# Mutating a helical minibinder against a Eubacterium sigma-70 region 4 protein

The target, an RNA polymerase sigma-70 region 4 domain-containing protein from Eubacterium: MDTKKMFEEYWNNKAKIVLCENLIENRKMDMLPSMTQTLSHAPKGKGNESGVERSVIDRMEDDLIISYTNTMEKAKASITAVDKLLKVLNPKARGIVEERYIEKGTVEEIAEKFDLSVSTVNRTIKNTFETLDRISQYIV

The starting minibinder, 63 residues long: MRRRRRRRRIVRSLARGLEPVAGELIADLRKISKDPAAAERLERKYRRIVRSLIEVIEEEEEQ

Predicted structure:
Amino acid sequence: MDTKKMFEEYWNNKAKIVLCENLIENRKMDMLPSMTQTLSHAPKGKGNESGVERSVIDRMEDDLIISYTNTMEKAKASITAVDKLLKVLNPKARGIVEERYIEKGTVEEIAEKFDLSVSTVNRTIKNTFETLDRISQYIV
Amino acid sequence: MRRRRRRRRIVRSLARGLEPVAGELIADLRKISKDPAAAERLERKYRRIVRSLIEVIEEEEEQ
């Protein structure tokens, strides 16, 4: 398992969840009675499409919502795995990796915060992911 | 205070990820679709949703 890549993708996976949730919710709102859509200021489904063309678009979107639900669940699983991996680290390594990948701090900012050299921060991060790659199959 | 600073960082990181993630999800739309015109209309709809979401997130970050 490439645990460094999982950490690098953490915020992209968060964005996937937010986006998929909004697309799914938008589809649910589109399926509600028009009175509800009018009151919510959501766009009505009315456009320039014919009734047959609208049915094709609706079927395509329903298939996409299934795919986006699956994508969202995979993103949630990846985020959960990152959280589990963080919990097995000693406090110093966890703090450094959290600051680098979750809080998006620079190596220089981390070095100052933890009173370490830049070289030591980089080495700690490298060693941490080498360890996580060896043990991740027993954690996630 | 600490919770507010963490929230601002989270919001900023999330906003930076939304556009490229939207591109990734929309790219698969064309693989699934046999109807290019319907796929293009859904792409426009989804890009409007993404843009609106980014605007809301950016407004919250200014506070």

The site is mostly helical. The binder's first helix runs past target Trp11, Ala15 and Leu19, while its second lies against target Leu23, Ile57 and Met60, near the acidic Asp30 and Glu61. All structures and binding effects here are computed, and none was measured in an experiment.

## 1. L14F and L42V

Binder Leu14, in the first helix, rests on target Lys14 and Ala15; binder Leu42, in the second, sits against target Ile57, Met60 and Glu61. The mutant is predicted to bind far more weakly and has no reliable pose. Phenylalanine may be too bulky or valine too short, but the pair cannot be separated.

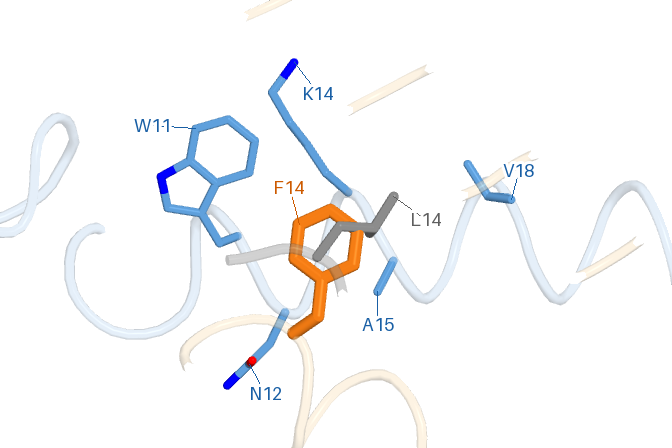
L14F beside target Trp11, Lys14 and Ala15, with the old side chain gray, the new one orange and target residues blue. Only one of the repeated predictions is pictured each time, with dashes for its possible hydrogen bonds; only those that persist from model to model count as bonds in the text.

## 2. D35G and L42R

Binder Asp35, in the loop, only grazes target Val56, while Leu42 covers the target's Ile57–Met60 patch. Predicted affinity is much lower, with no dependable placement. Arginine may bring charge onto a greasy surface, and glycine could loosen the loop.

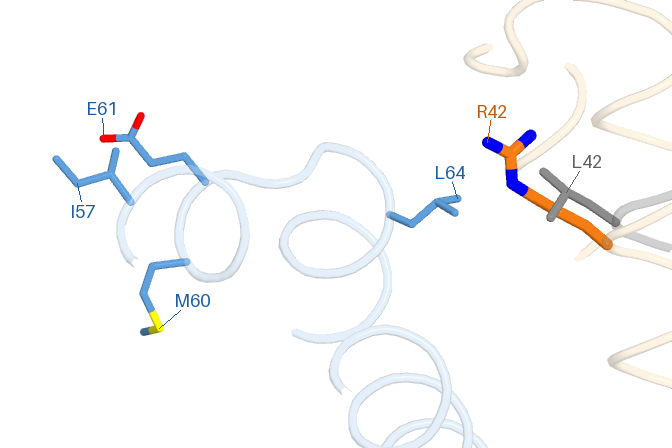
L42R with target Ile57, Met60, Glu61 and Leu64.

## 3. L18F and A38L

Leu18 of the first helix touches target Ala15, and Ala38 of the second touches target Ile57 and Met60. The calculation strongly disfavors this mutant and cannot dock it convincingly. Both mutations add bulk where the chains already meet, so crowding is plausible.

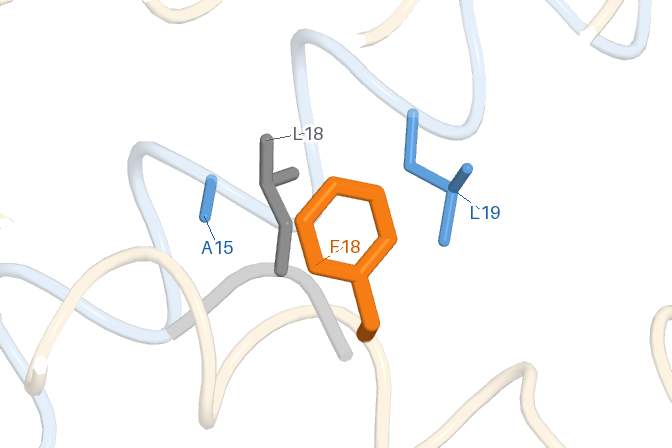
L18F with target Ala15 and Leu19.

## 4. S13A and L42H

Binder Ser13 lies against target Trp11, and Leu42 against target Ile57, Met60 and Glu61. This mutant is a much poorer predicted binder, again without a trustworthy pose. Histidine's polar ring may be a bad substitute for leucine, although the alanine could contribute.

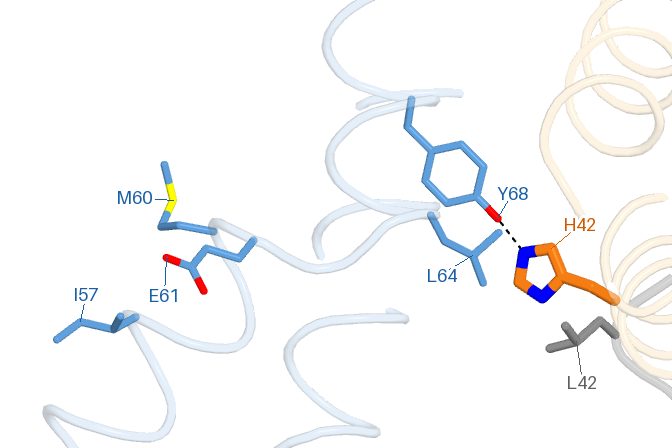
L42H with target Ile57, Met60, Glu61 and Tyr68.

## 5. L14M and L42K

These mutations replace the binder leucines on target Lys14 and Ala15 and on the Ile57–Met60 patch. They are expected to reduce affinity, and the pose is uncertain. Valine, arginine, histidine and lysine at 42 have all accompanied a loss, suggesting that leucine's size and nonpolar character both matter, though none was tested alone. The starting sequence remains the working design.

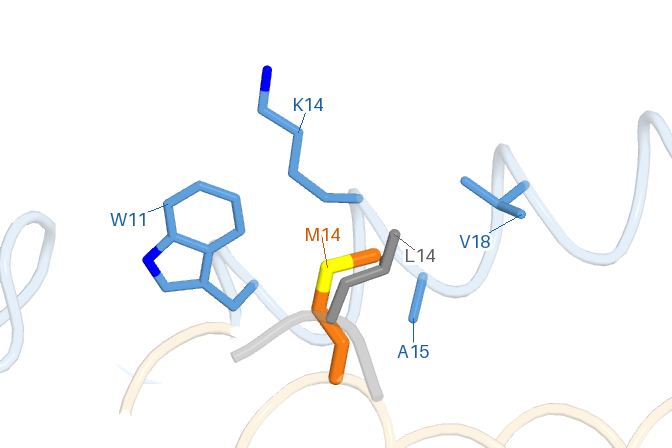
L14M with target Trp11, Lys14, Ala15 and Val18.

## 6. I10R and P20N

In the first helix, Ile10 leans on target Trp11, and Pro20 has no lasting target contact. The mutant is predicted to bind much more tightly and becomes the working design.

Arg10 keeps the tryptophan contact and adds a salt bridge to target Glu103, while Asn20 hydrogen-bonds to target Asn12. Binder Leu14 now reaches target Trp11, and Leu18 reaches target Val18 and Leu19, although binder Leu25 and Tyr46 each give up a contact. Arginine seems well suited here, with an aliphatic stem for the ring and a charged tip for the acid. Removing a proline may also regularize the helix, so the credit is shared.

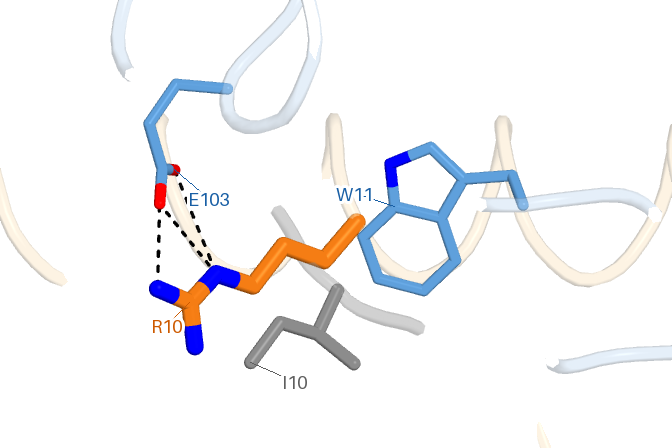
I10R with target Trp11 and Glu103.

## 7. L25Q and Y46F

Binder Leu25, in the first helix, contacts target Tyr68. Tyr46, in the second, lies on target Leu23 and hydrogen-bonds to Glu61. Predicted affinity is far lower. Gln25 merely brushes target Tyr68 and Thr71, and Phe46 sits on target Leu19 and Leu23 without the hydrogen bond. Lost nonpolar packing at 25 is a plausible cause, though not an isolated one.

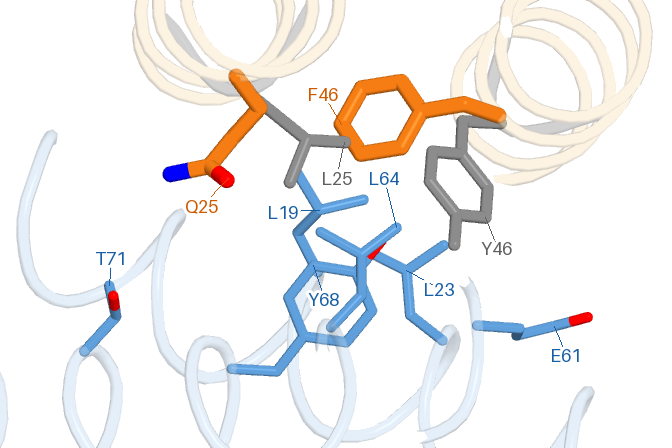
Y46F and L25Q with target Leu19, Leu23, Glu61, Tyr68 and Thr71.

## 8. R10Y and L18Y

Binder Arg10 spans target Trp11 and Glu103, and Leu18 nestles among target Ala15, Val18 and Leu19. The pair is expected to reduce affinity sharply. Tyr10 retains the tryptophan but cannot form the salt bridge, and Tyr18 loses target Leu19. As with phenylalanine, a ring at 18 may fit badly; a new bridge from binder Arg5 to target Glu109 does not compensate.

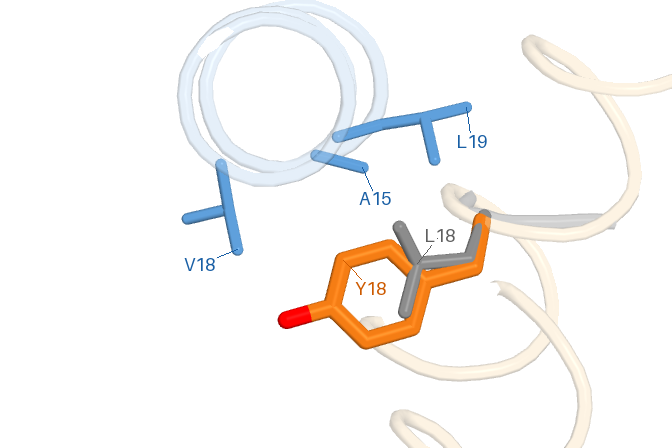
L18Y with target Ala15, Val18 and Leu19.

## 9. S13A and Y46N

Binder Ser13 touches target Trp11, and Tyr46 touches target Leu23 and Glu61. The mutant is a poorer predicted binder. Ala13 keeps the tryptophan and adds target Lys104; Asn46 keeps Leu23 and now hydrogen-bonds to target Tyr68. Binder Leu18 and Leu42 lose target Val18 and Ile57, respectively. A small polar group at 46 may be a poor match for the surrounding leucines.

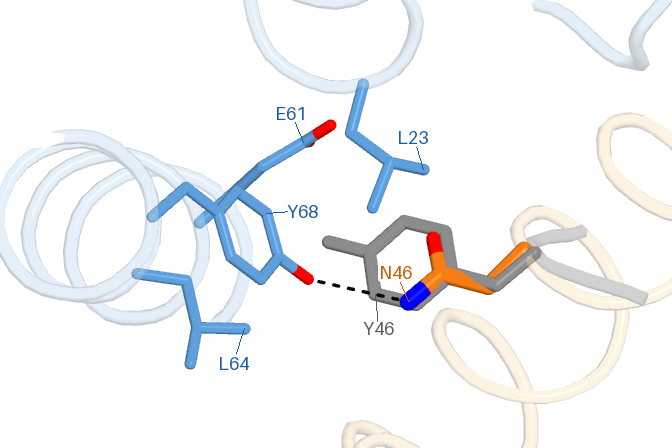
Y46N with target Leu23, Glu61, Leu64 and Tyr68.

## 10. A39V and K45E

In the second helix, Ala39 skims target Met60, while Lys45 hydrogen-bonds to target Asn26 and forms salt bridges with Asp30 and Glu61. The calculation heavily disfavors the mutant. Val39 remains marginal, but Glu45 puts a negative charge beside both target acids. Exchanging attraction for repulsion is the likeliest explanation.

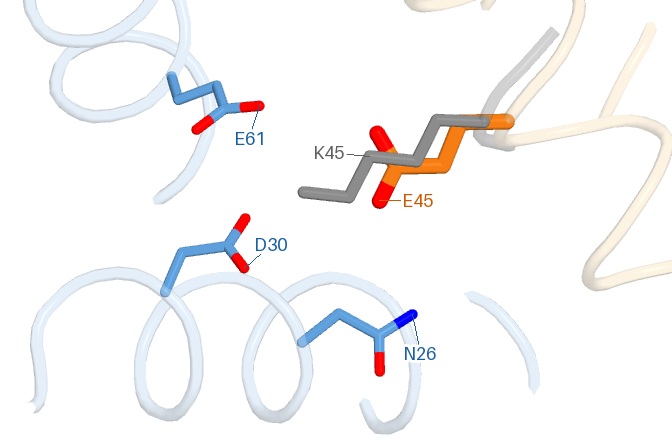
K45E with target Asn26, Asp30 and Glu61.

## 11. V21L and L53I

Val21 of the first helix fits against target Asn12, Lys16 and Leu19, and Leu53 of the second meets target Asn22. The mutant is predicted to bind more weakly. Ile53 keeps its contact, but Leu21 loses target Asn12, as does neighboring binder Asn20, whose hydrogen bond disappears. The longer side chain at 21 may nudge this stretch out of position.

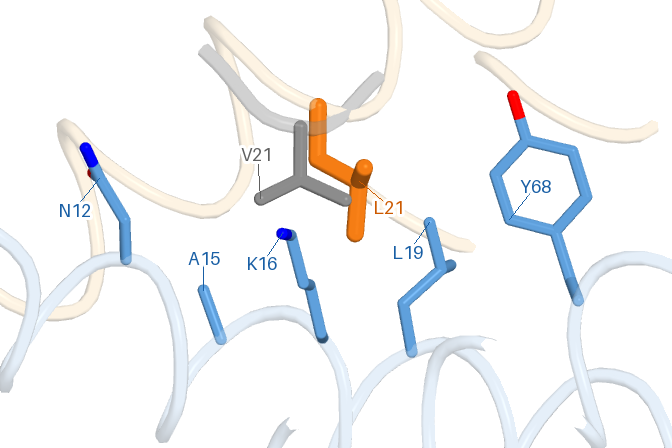
V21L with target Asn12, Lys16 and Leu19.

## 12. V50A and E62R

Binder Val50, in the second helix, presses on target Leu19; Glu62, near the C terminus, has no persistent partner on the target. Predicted affinity is higher, and both mutations enter the working design. Ala50 only grazes Leu19, and Arg62 also finds no partner. Binder Tyr46 regains target Tyr68, while binder Leu29 loses target Met60. These contacts do not clearly explain the gain.

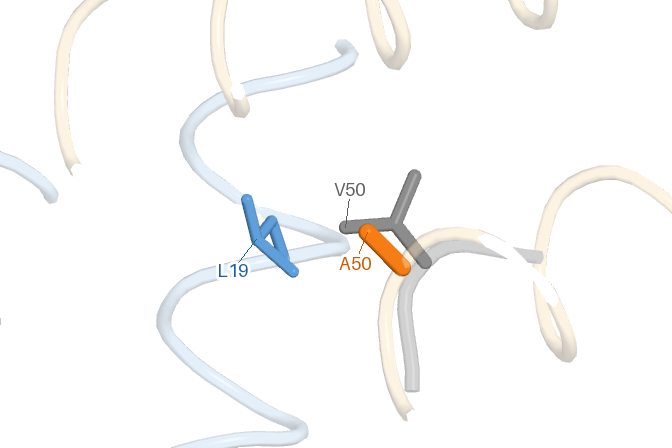
V50A with target Leu19.

## 13. R10Q and L14P

Binder Arg10 engages target Trp11 and Glu103, and Leu14 contacts target Trp11, Lys14 and Ala15. This is a far poorer predicted binder, for which no credible pose emerges. Glutamine removes the charge behind the salt bridge, and proline probably distorts the helix where it meets the target.

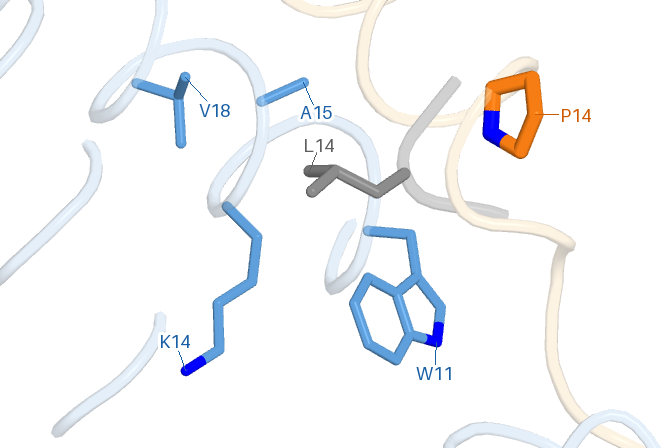
L14P, laid onto the earlier design's pose, with target Trp11, Lys14, Ala15 and Val18.

## 14. R41H and Y46V

In the second helix, Arg41 lies on target Ile57. Tyr46 now touches target Leu23, Leu64 and Tyr68 and hydrogen-bonds to Glu61. The calculation favors the mutant, which becomes the working design.

His41 stays on Ile57, and Val46 keeps only Leu23. Binder Val21 and Ala50 gain packing against target Leu19, and Lys45 against target Asn26, while binder Ala38 leaves target Met60. A compact nonpolar residue at 46 may let the helices settle closer, which neither bulky phenylalanine nor polar asparagine would necessarily do, but the histidine could also be responsible. Evidently the tyrosine's hydrogen bond is dispensable in this combination.

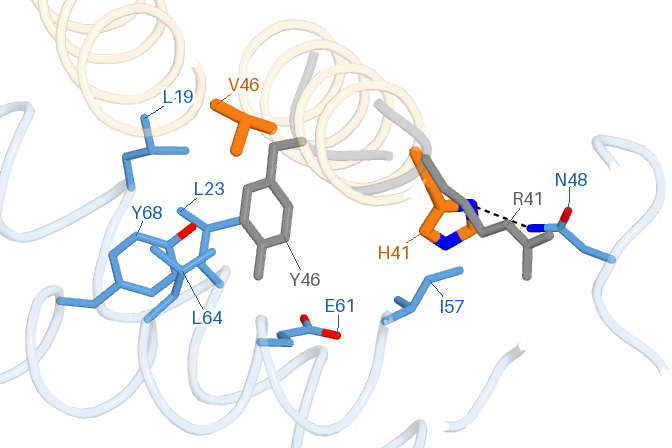
Y46V and R41H with target Leu23, Ile57, Glu61, Leu64 and Tyr68.

## 15. L29V and A39R

Binder Leu29, in the first helix, touches target Leu64, and Ala39 just reaches target Met60. Predicted affinity is essentially unchanged, so the working design stands. Val29 keeps Leu64, Arg39 has no stable contact, and gains elsewhere come with losses. Both positions appear fairly tolerant.

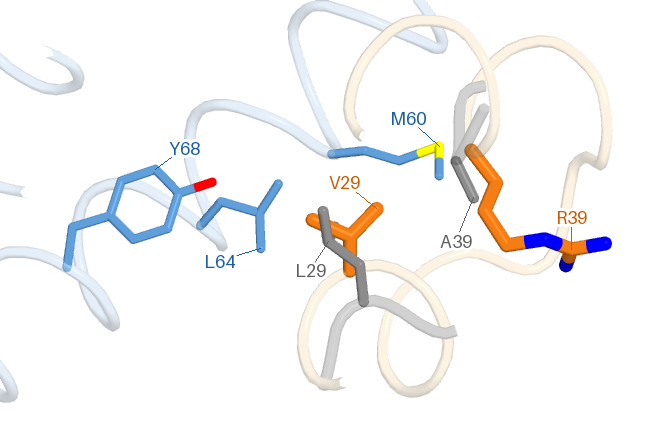
L29V and A39R with target Met60, Leu64 and Tyr68.

## 16. G17L and V21N

Binder Gly17, in the first helix, lightly touches target Trp11, Asn12 and Ala15, while Val21 fits among target Asn12, Ala15, Lys16 and Leu19. The mutant is predicted to bind much more weakly. Leu17 gains packing on Trp11 and Asn12, and Asn21 hydrogen-bonds to Asn12 but loses Ala15 and Leu19. Binder Arg10 also leaves target Trp11. Bulk at 17 may displace the helix, and polarity at 21 probably costs hydrophobic contact.

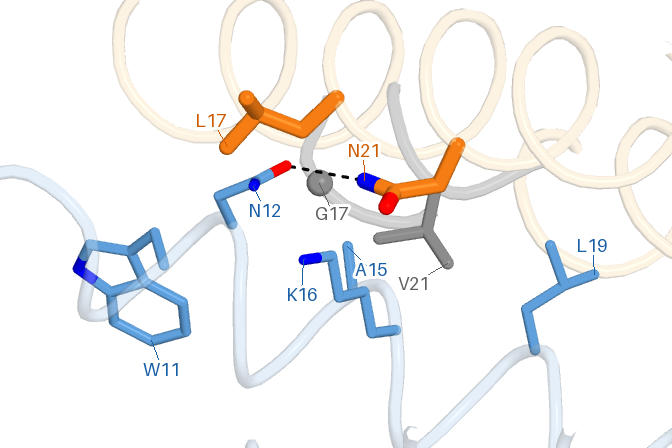
V21N and G17L with target Trp11, Asn12, Ala15, Lys16 and Leu19.

## 17. L18G and V21I

Binder Leu18 and Val21 share target Ala15 and Leu19, with Leu18 also reaching target Val18. Predicted affinity is far lower, and the binder has no well-defined placement. Glycine removes the whole side chain and tends to weaken helices, making it the stronger suspect, though isoleucine may crowd position 21.

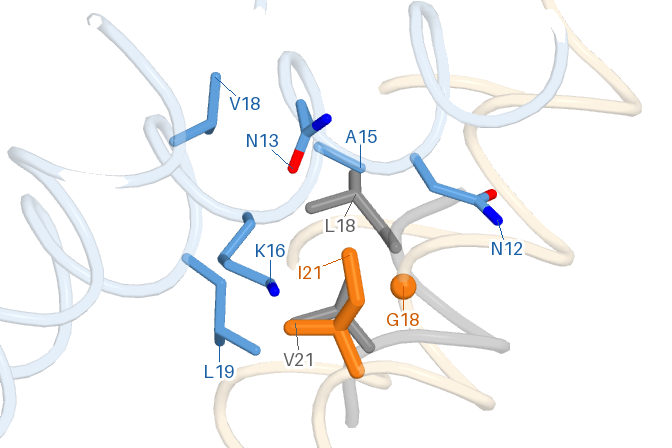
V21I and L18G with target Ala15, Lys16, Val18 and Leu19.

## 18. V21Q and L53N

Binder Val21 contacts target Asn12, Ala15, Lys16 and Leu19, and Leu53 now rests on target Val18, Leu19 and Asn22. The mutations are expected to reduce affinity. Asn53 gains a hydrogen bond to Asn22, but both new residues lose target Leu19, as does binder Ala50. That leucine seems to need nonpolar cover more than its neighbors need polar partners.

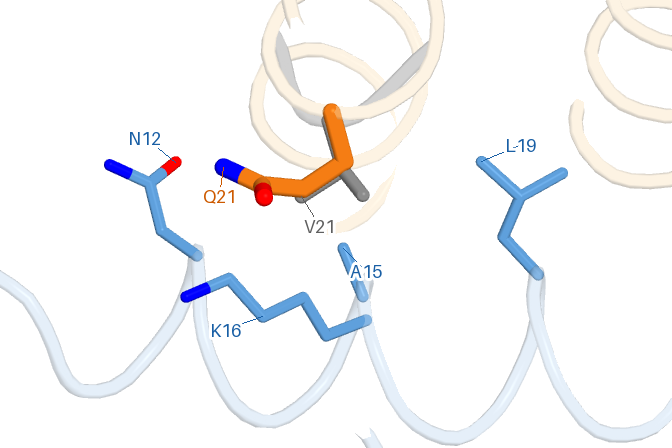
V21Q with target Asn12, Ala15, Lys16 and Leu19.

## The final design and what the target wants

The best design is mutant 14, carrying I10R, P20N, R41H, Y46V, V50A and E62R: MRRRRRRRRRVRSLARGLENVAGELIADLRKISKDPAAAEHLERKVRRIARSLIEVIEEEERQ

It is predicted to bind far more tightly than the starting design, with a confidently modelled interface.

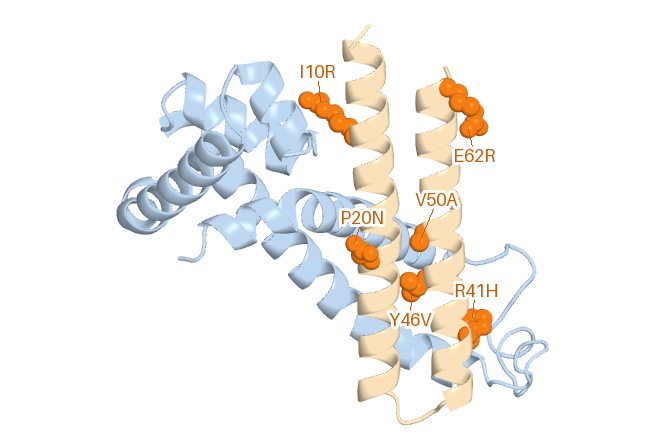
The final complex, with the target pale blue, the binder pale orange and the side chains that differ from the start as orange spheres.

Because the mutations came in pairs, preferences at single positions remain inferences. The predictions favor an aliphatic core: binder Leu14, Leu18 and Val21 along the target helix from Trp11 to Leu19, Leu25 on target Leu19 and Tyr68, Leu53 on target Val18 and Leu19, and Leu42 on target Ile57 and Met60. Small nonpolar residues are accommodated at binder positions 46 and 50, facing target Leu23 and Leu19.

Around that core, the predictions favor positive charge opposite the target's acids, with binder Arg10 spanning target Trp11 and Glu103 and binder Lys45 between target Asp30 and Glu61. Binder Asn20 supplies a hydrogen bond to target Asn12.

They disfavor designs with an acid at binder position 45, proline at 14, rings or glycine at 18, added bulk at 17 or 38, polar residues at 21, 25 or 53, or any of the tested replacements for Leu42. On this target, a snug fit appears to count for more than a larger side chain or an extra hydrogen bond.